Editing a nanobody against an antibiotic biosynthesis monooxygenase

Target, the monooxygenase from Pseudobythopirellula maris: MIALNVFVTAKPGFRDRFIEAGRSLFEELAKQPTFIDARLHASADEPDLVVVYERWNETKESFIANILPNPCYQPYLKLLEESGVDRKIFWLTPQGEWDSQE

Starting nanobody (VHH): QVQLQESGGGLVQAGGSLRLSCAASGSVSVMFPSGWYRQAPGKQRELVAAIMSDGKTFYANSVKGRFTISRDNAANTVYLQMNSLKPEDTAVYYCNVIIEGKGSFFDLYWGQGTQVTVSS

The two are predicted to dock like this:
Amino acid sequence: MIALNVFVTAKPGFRDRFIEAGRSLFEELAKQPTFIDARLHASADEPDLVVVYERWNETKESFIANILPNPCYQPYLKLLEESGVDRKIFWLTPQGEWDSQE
Amino acid sequence: QVQLQESGGGLVQAGGSLRLSCAASGSVSVMFPSGWYRQAPGKQRELVAAIMSDGKTFYANSVKGRFTISRDNAANTVYLQMNSLKPEDTAVYYCNVIIEGKGSFFDLYWGQGTQVTVSS
């Protein structure tokens, strides 16, 4: 299992387009057998920053081979090429998880 | 611009073999993660085989033991040797190279595809 934190700083005026493209992307990615979950965020502090936390039953290498080539990425990657000014991906190994208790 | 060119597709009898080639050009190098993907009529594109920069390979379960991915760095070419072909291997085969650019942007390069048809 791998987790990713993806940080995208958009050009001014592009943030909402990134969020909509991200919503559409994850609606399709959630159909993949190895998808676990994702959380899409607009930053409360940085007006152009969008952050995604996502988890997959993959490795970095198998994600690149199996997931990234899915055609559903194409609109998102094109928008990112046009309008992203900075992007950072942190490839993460989960170390703990806590949910609310009922 | 055309940066990946597939060849080697065609019509073959079940049990036969084909060798696909994908020649990369320009700034695209097969030393980056490269692979073969296929799309049959009415189905989504799926992984067939991939080779990573360090040489690690991935295969779809349906092709393990029958197909072999390899590359030739001097020719800047990735290959797919397909043995023991079955009618269900009939599809358009696409090659792909994935380059991680600055700022962790992935650039995906696709060929135009080559038809493989396996008759029973």
């Amino acid at each position: 299992m791998i987790a990713l934190n993806v940080f995208v700083t958009a050009k001014p005026g592009f943030r909402d387009r990134f969020i909509e493209a991200g919503r559409s992307l994850f609606e399709e990615l959630a159909k993949q057998p190895t998808f676990i979950d994702a959380r899409l965020h607009a930053s409360a502090d940085e007006p152009d920053l969008v952050v995604v936390y996502e988890r997959w039953n993959e490795t970095k290498e198998s994600f690149i081979a199996n997931i990234l080539p899915n055609p559903c990425y194409q609109p998102y990657l094109k928008l990112l090429e046009e309008s992203g000014v900075d992007r950072k991906i942190f490839w993460l190994t989960p170390q703990g998880e806590w949910d609310s208790q009922e | 611009q055309v940066q990946l060119q597939e060849s080697g597709g065609g019509l073959v009898q079940a049990g036969g073999s084909l060798r696909l080639s994908c020649a990369a050009s320009g700034s695209v190098s097969v030393m980056f993660p490269s692979g073969w993907y296929r799309q049959a009529p009415g189905k989504q594109r799926e992984l067939v085989a991939a080779i990573m920069s360090d040489g690690k390979t991935f295969y779809a379960n349906s092709v393990k033991g029958r197909f072999t991915i390899s590359r030739d760095n001097a020719a800047n070419t990735v290959y797919l040797q397909m043995n023991s072909l079955k009618p269900e291997d009939t599809a358009v085969y696409y090659c792909n190279v994935i380059i991680e650019g600055k700022g962790s942007f992935f650039d995906l390069y696709w060929g135009q595809g080559t038809q493989v048809t396996v008759s029973s």

The site on the target combines a helical patch (K60, E61, S62, I64, A65, N66, L68 and L80), loop residue P69 and a set of strand residues (V6, V8, V85 to I89 and W91). Numbering is sequential along each chain, with no antibody scheme. Every outcome comes from a predicted interface, and the structures too are computed rather than measured. Each step edits the reference, the best nanobody so far.

1. What does D107->P do in the binder's CDR3? Result: The modelled interface deteriorates sharply, and the edit is dropped. D107 lies near the like charge of target E81. Proline removes that charge, yet the variant cannot be placed reliably on the target. Its ring restricts the backbone and may distort the loop.

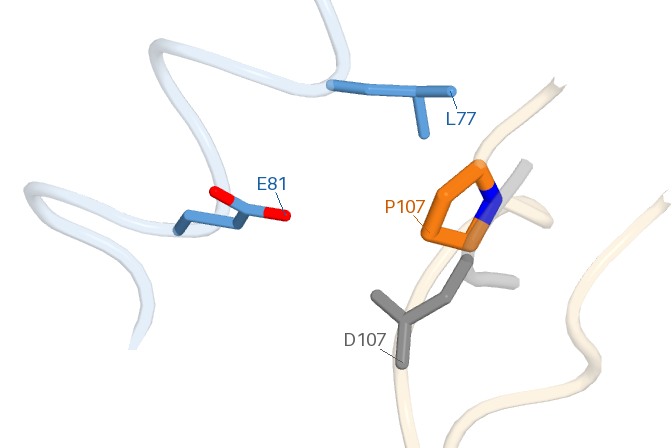
D107->P, with the old side chain gray, the new one orange and target residues L77 and E81 blue. Dashes in these pictures mark polar contacts in a single prediction; a bond that most other predictions lack is treated as absent in the text.

2. How does F106->D, also in CDR3, fare? Result: It underperforms badly in silico and is discarded. F106 rests against target I64, L68, I89 and W91, whereas the aspartate variant has no dependable pose. Burying a charge among these hydrophobic residues is probably costly.

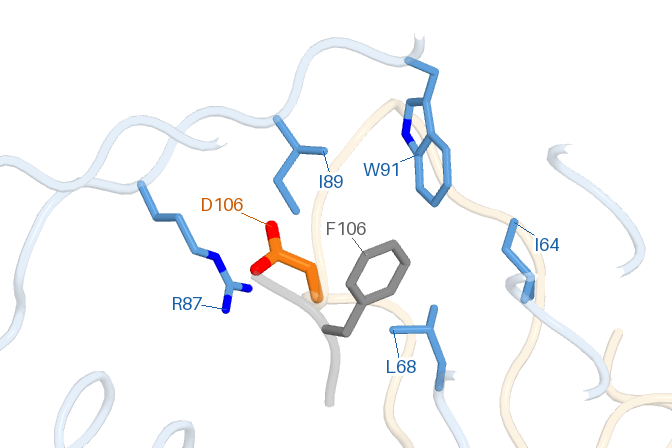
F106->D beside target I64, L68, I89 and W91.

3. What follows from pairing F105->W with F106->L in CDR3? Result: The modelled interface holds level, so the reference stays. F105 touches target D86 and R87, while tryptophan spreads over V6, L80, R87, K88 and I89. L106 keeps target L68 and W91 but loses I64 and I89. Binder G103 gains a backbone hydrogen bond with target I89, and binder D107 a salt bridge with target R87. Gains and losses may cancel, but the two edits cannot be judged separately.

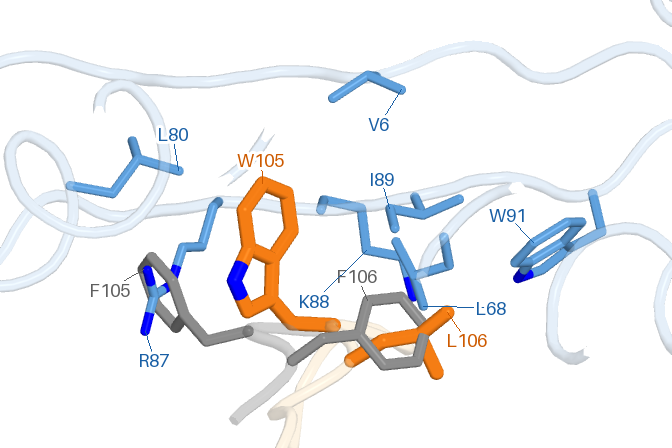
F105->W and F106->L among target V6, L68, L80, R87, K88, I89 and W91.

4. What happens with G103->D in CDR3? Result: It performs about the same in silico and is not kept. Like glycine, aspartate only grazes target R87 and K88, forming no salt bridge with either. Binder F105 picks up target I89 without evident benefit.

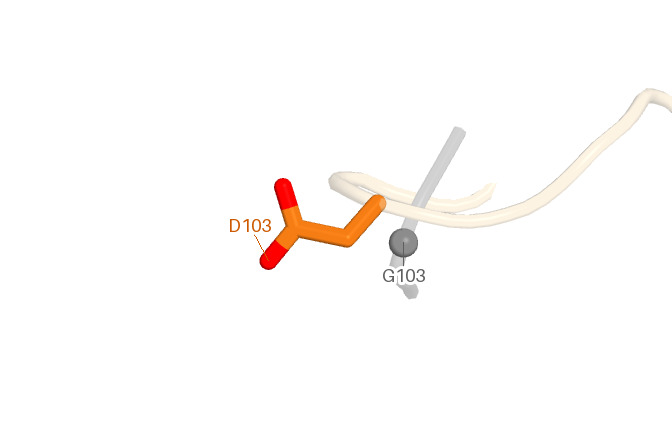
G103->D, with the old binder laid onto the new pose and no target residue near enough to draw.

5. What is the effect of I98->W, near the start of CDR3? Result: The modelled interface deteriorates greatly, and isoleucine stays. I98 sits against target I64 and L68, and with tryptophan no trustworthy pose emerges. The double ring may be too bulky for the space beside the helix.

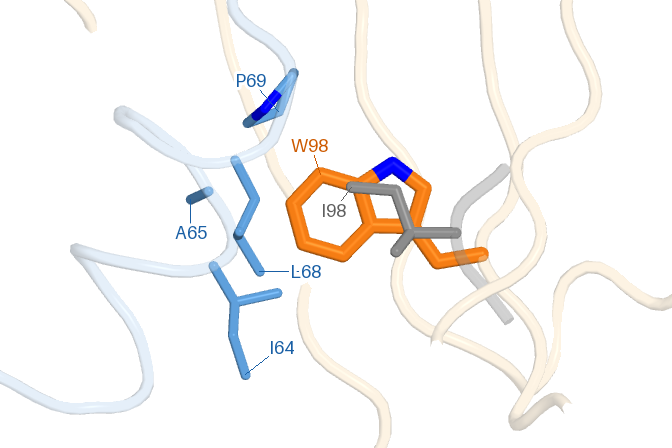
I98->W next to target I64, A65, L68 and P69.

6. How do S104->L and L108->N fare together in CDR3? Result: The pair underperforms by a wide margin in silico and is rejected. In the reference, S104 touches target I89 and L108 touches target L68; the variant's placement is uncertain. Crowding at the strand, a polar amide facing a leucine, or both could be responsible.

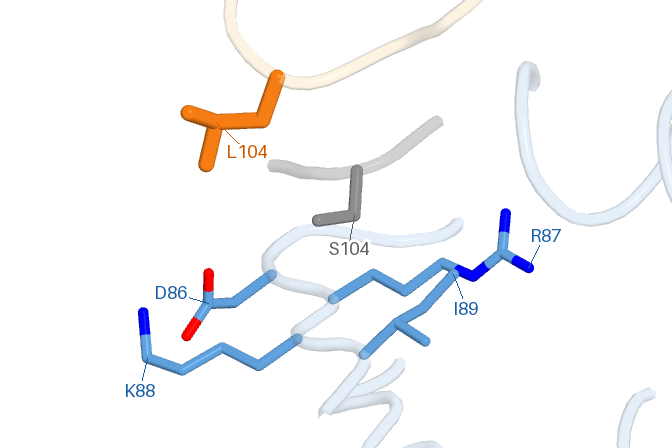
S104->L near target D86, R87, K88 and I89, with the variant laid onto the earlier pose.

7. What comes of F105->M in CDR3? Result: The variant roughly ties the reference in silico, and phenylalanine remains. Methionine keeps target R87 and trades D86 for L80, while binder L108 gains target P69. A flexible hydrophobic chain seems able to stand in for the ring.

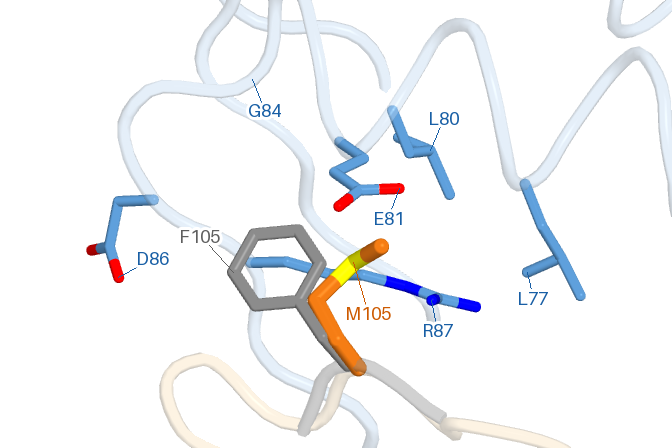
F105->M near target L80, D86 and R87.

8. And what of F105->Y? Result: The modelled interface is essentially unchanged, as is the reference. Tyrosine holds target R87 but lets go of D86, suggesting that this contact matters little. Its hydroxyl finds no hydrogen bond to the target.

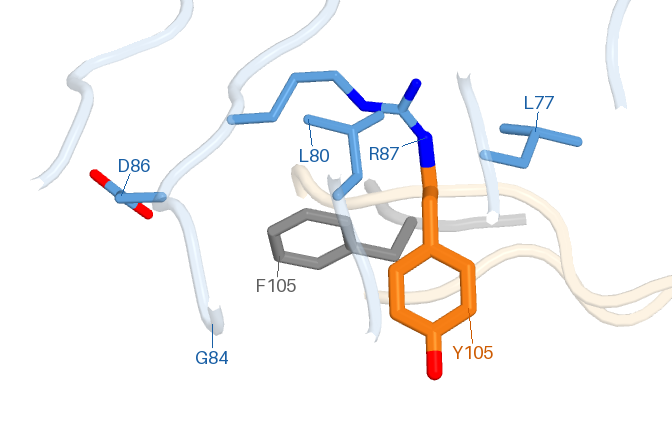
F105->Y alongside target L80, D86 and R87.

9. What do P33->M in CDR1 and F58->L in CDR2 do together? Result: The modelled interface improves, and both edits enter the reference. P33 only brushes target I64, whereas methionine lies across E61, I64 and A65. F58 leans on target E61, S62 and A65, which leucine scarcely reaches. Binder F32 and L108 gain target I64 and P69 respectively, and binder G103 forms a backbone hydrogen bond with target I89. Methionine's reach along the helix is a plausible cause, but neither edit is tested alone.

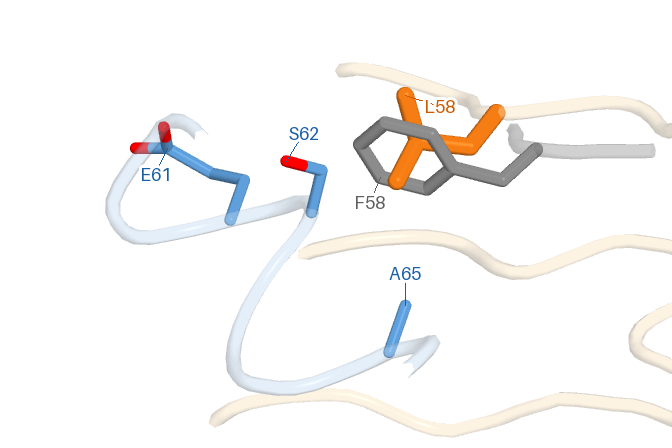
F58->L facing target E61, S62 and A65.

10. How does F105->L in CDR3 compare with this reference? Result: It underperforms in silico and is set aside. F105 now spans target V6, L80, R87, K88 and I89, of which leucine retains only R87 and I89. Its short, branched side chain may fill this surface less well than a ring or the longer methionine.

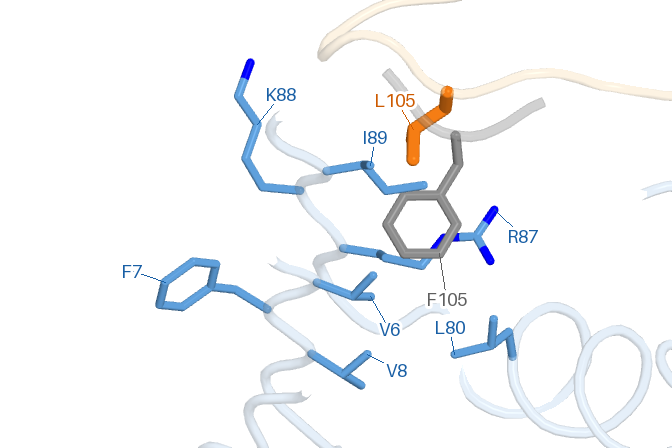
F105->L among target V6, L80, R87, K88 and I89.

11. What does I98->V do in CDR3? Result: It outperforms the reference in silico and is carried forward. Valine, one carbon smaller, touches target I64 just as isoleucine does. Elsewhere, binder F32 gains target K60 and E61, binder S104 makes a backbone hydrogen bond to target W91, and binder F106 loses target L68. Together with the tryptophan result, this suggests a tight spot where less bulk lets the surrounding loops settle.

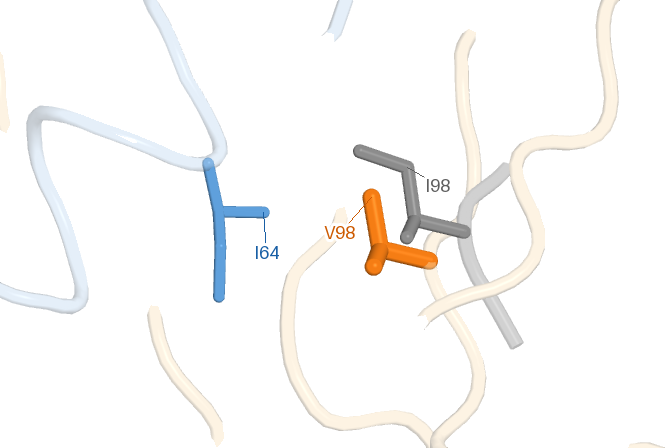
I98->V beside target I64.

12. What follows from M33->V in CDR1? Result: The modelled interface deteriorates steeply, so methionine stays. Valine keeps target I64 but loses E61 and A65. Binder F32 also loses target E61, binder S104 loses its bond to target W91, and binder F106 swaps target K60 for L68. Valine is probably too short to cover the helix as methionine does.

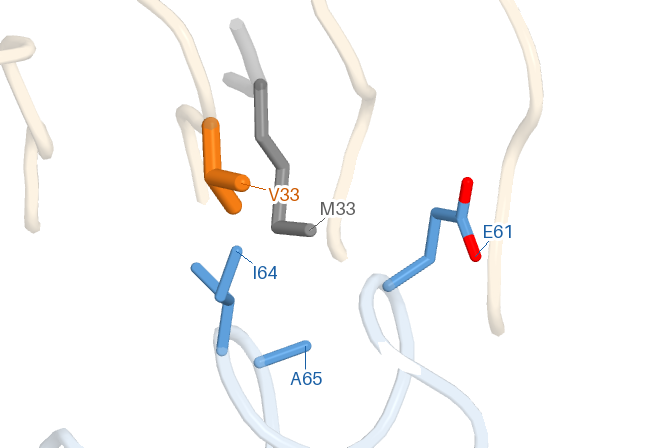
M33->V facing target E61, I64 and A65.

13. How does F105->Y fare in the present CDR3? Result: It runs about even in silico and is not adopted. Tyrosine keeps target R87 and I89 but loses L80 and K88, and binder F32 loses target K60. Leucine retains the same partners in step 10 yet underperforms, so contacts alone do not explain the difference.

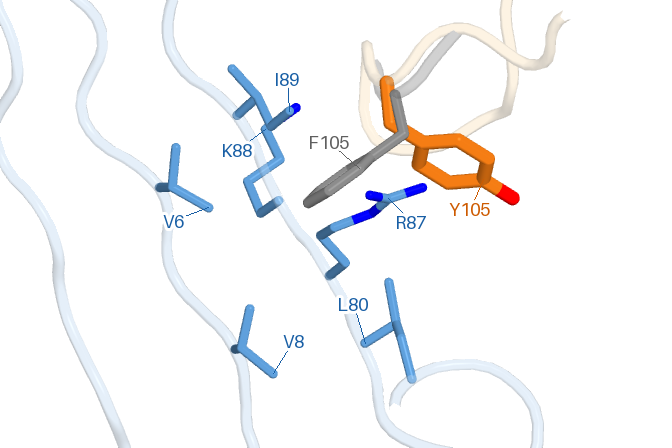
F105->Y among target V6, L80, R87, K88 and I89.

14. What is the effect of F106->Q in CDR3? Result: The variant underperforms heavily in silico, and the reference stands. F106 now nestles against target K60, I64 and W91, while glutamine leaves the binder without a convincing pose. Since glutamine is neutral, the trouble it shares with aspartate is likely polarity in a hydrophobic patch.

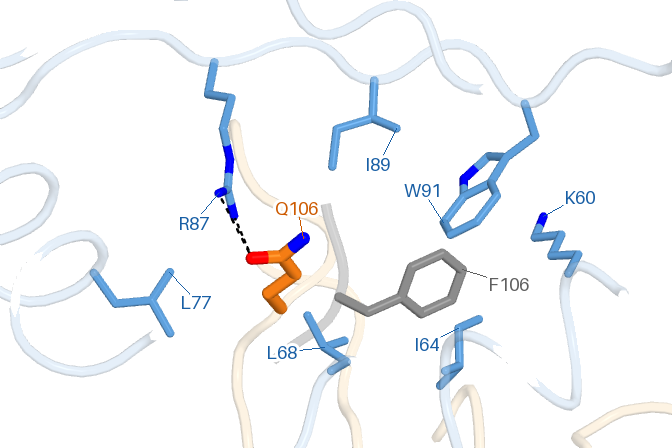
F106->Q near target K60, I64, L68 and W91.

15. What comes of L58->A in CDR2? Result: The modelled interface holds steady, and leucine is retained. L58 touches target S62, while alanine makes no lasting contact. This side chain appears to contribute little.

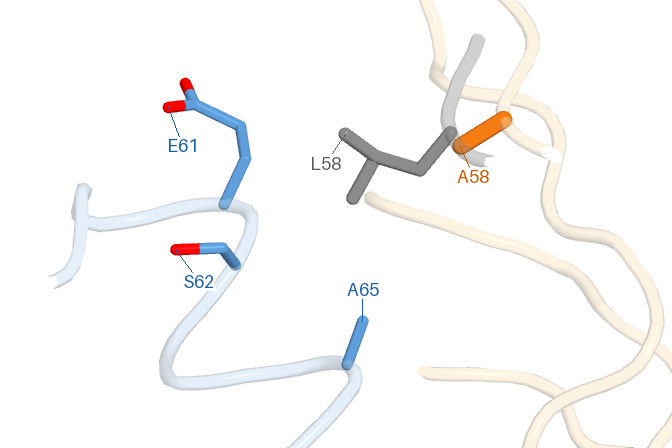
L58->A opposite target E61, S62 and A65.

16. How do G103->E and L108->I fare together in CDR3? Result: The modelled interface deteriorates severely, and neither is kept. E103 preserves the backbone bond with target I89 and adds packing and a salt bridge with K88. I108 keeps target L68 but loses P69. Binder F32 and F105 lose target E61 and K88 respectively. Glutamate may draw K88 away from F105, or isoleucine's branching may fit poorly; either way, the new salt bridge does not compensate.

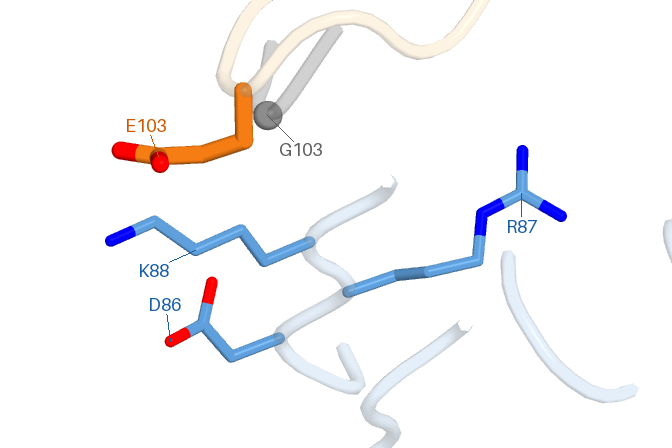
G103->E beside target D86, R87 and K88.

17. What happens with M52->F in CDR2? Result: It outperforms the reference in silico and takes its place. Both side chains rest on target E61. Binder F32 and M33 lose that residue, M33 also loses target I64, and binder D54 comes near the like charge of E61. These contacts do not explain the gain, though a rigid ring may sit better on the helix.

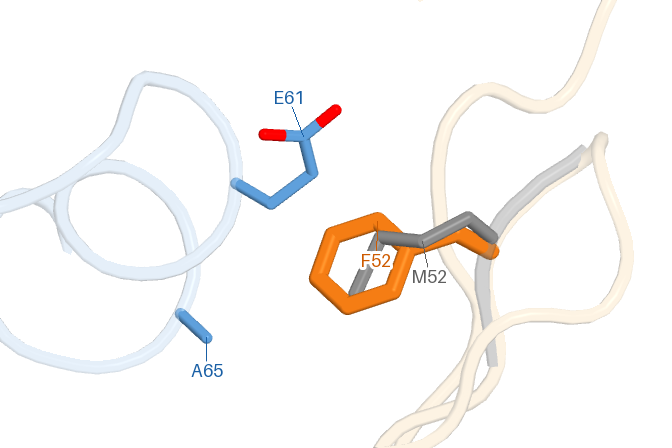
M52->F near target E61 and A65.

The best design carries P33->M, M52->F, F58->L and I98->V. It far outperforms the start in silico, and its interface is predicted with moderate confidence.

Final nanobody: QVQLQESGGGLVQAGGSLRLSCAASGSVSVMFMSGWYRQAPGKQRELVAAIFSDGKTLYANSVKGRFTISRDNAANTVYLQMNSLKPEDTAVYYCNVVIEGKGSFFDLYWGQGTQVTVSS

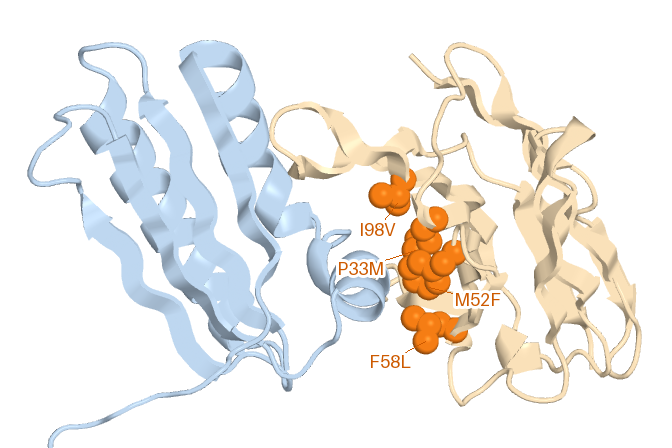
The final complex, with the target pale blue, the binder pale orange and the side chains that differ from the start as orange spheres.

What does this target want from a binder? The predictions favor hydrophobic side chains of suitable size against the helical patch. Binder position 33 does better with long methionine than with valine, position 52 with phenylalanine on target E61, and position 98 with compact valine on target I64. Position 106 calls for a hydrophobic group beside target I64 and W91: phenylalanine serves, and leucine is tolerated alongside F105->W.

At the strands, the predictions favor an aromatic ring at binder 105, with methionine also tolerated in the starting design. Binder G103 pairs its backbone with target I89. Binder Y37, L108 and W110 gather around target P69, and Y37 hydrogen bonds to the backbone of target A65, though none of these three is edited alone. Binder position 58 seems undemanding.

The predictions disfavor polar residues at binder 106, tryptophan at 98, proline at 107 and leucine at 105. They also weigh against S104->L with L108->N and G103->E with L108->I, without showing which edit in either pair is responsible.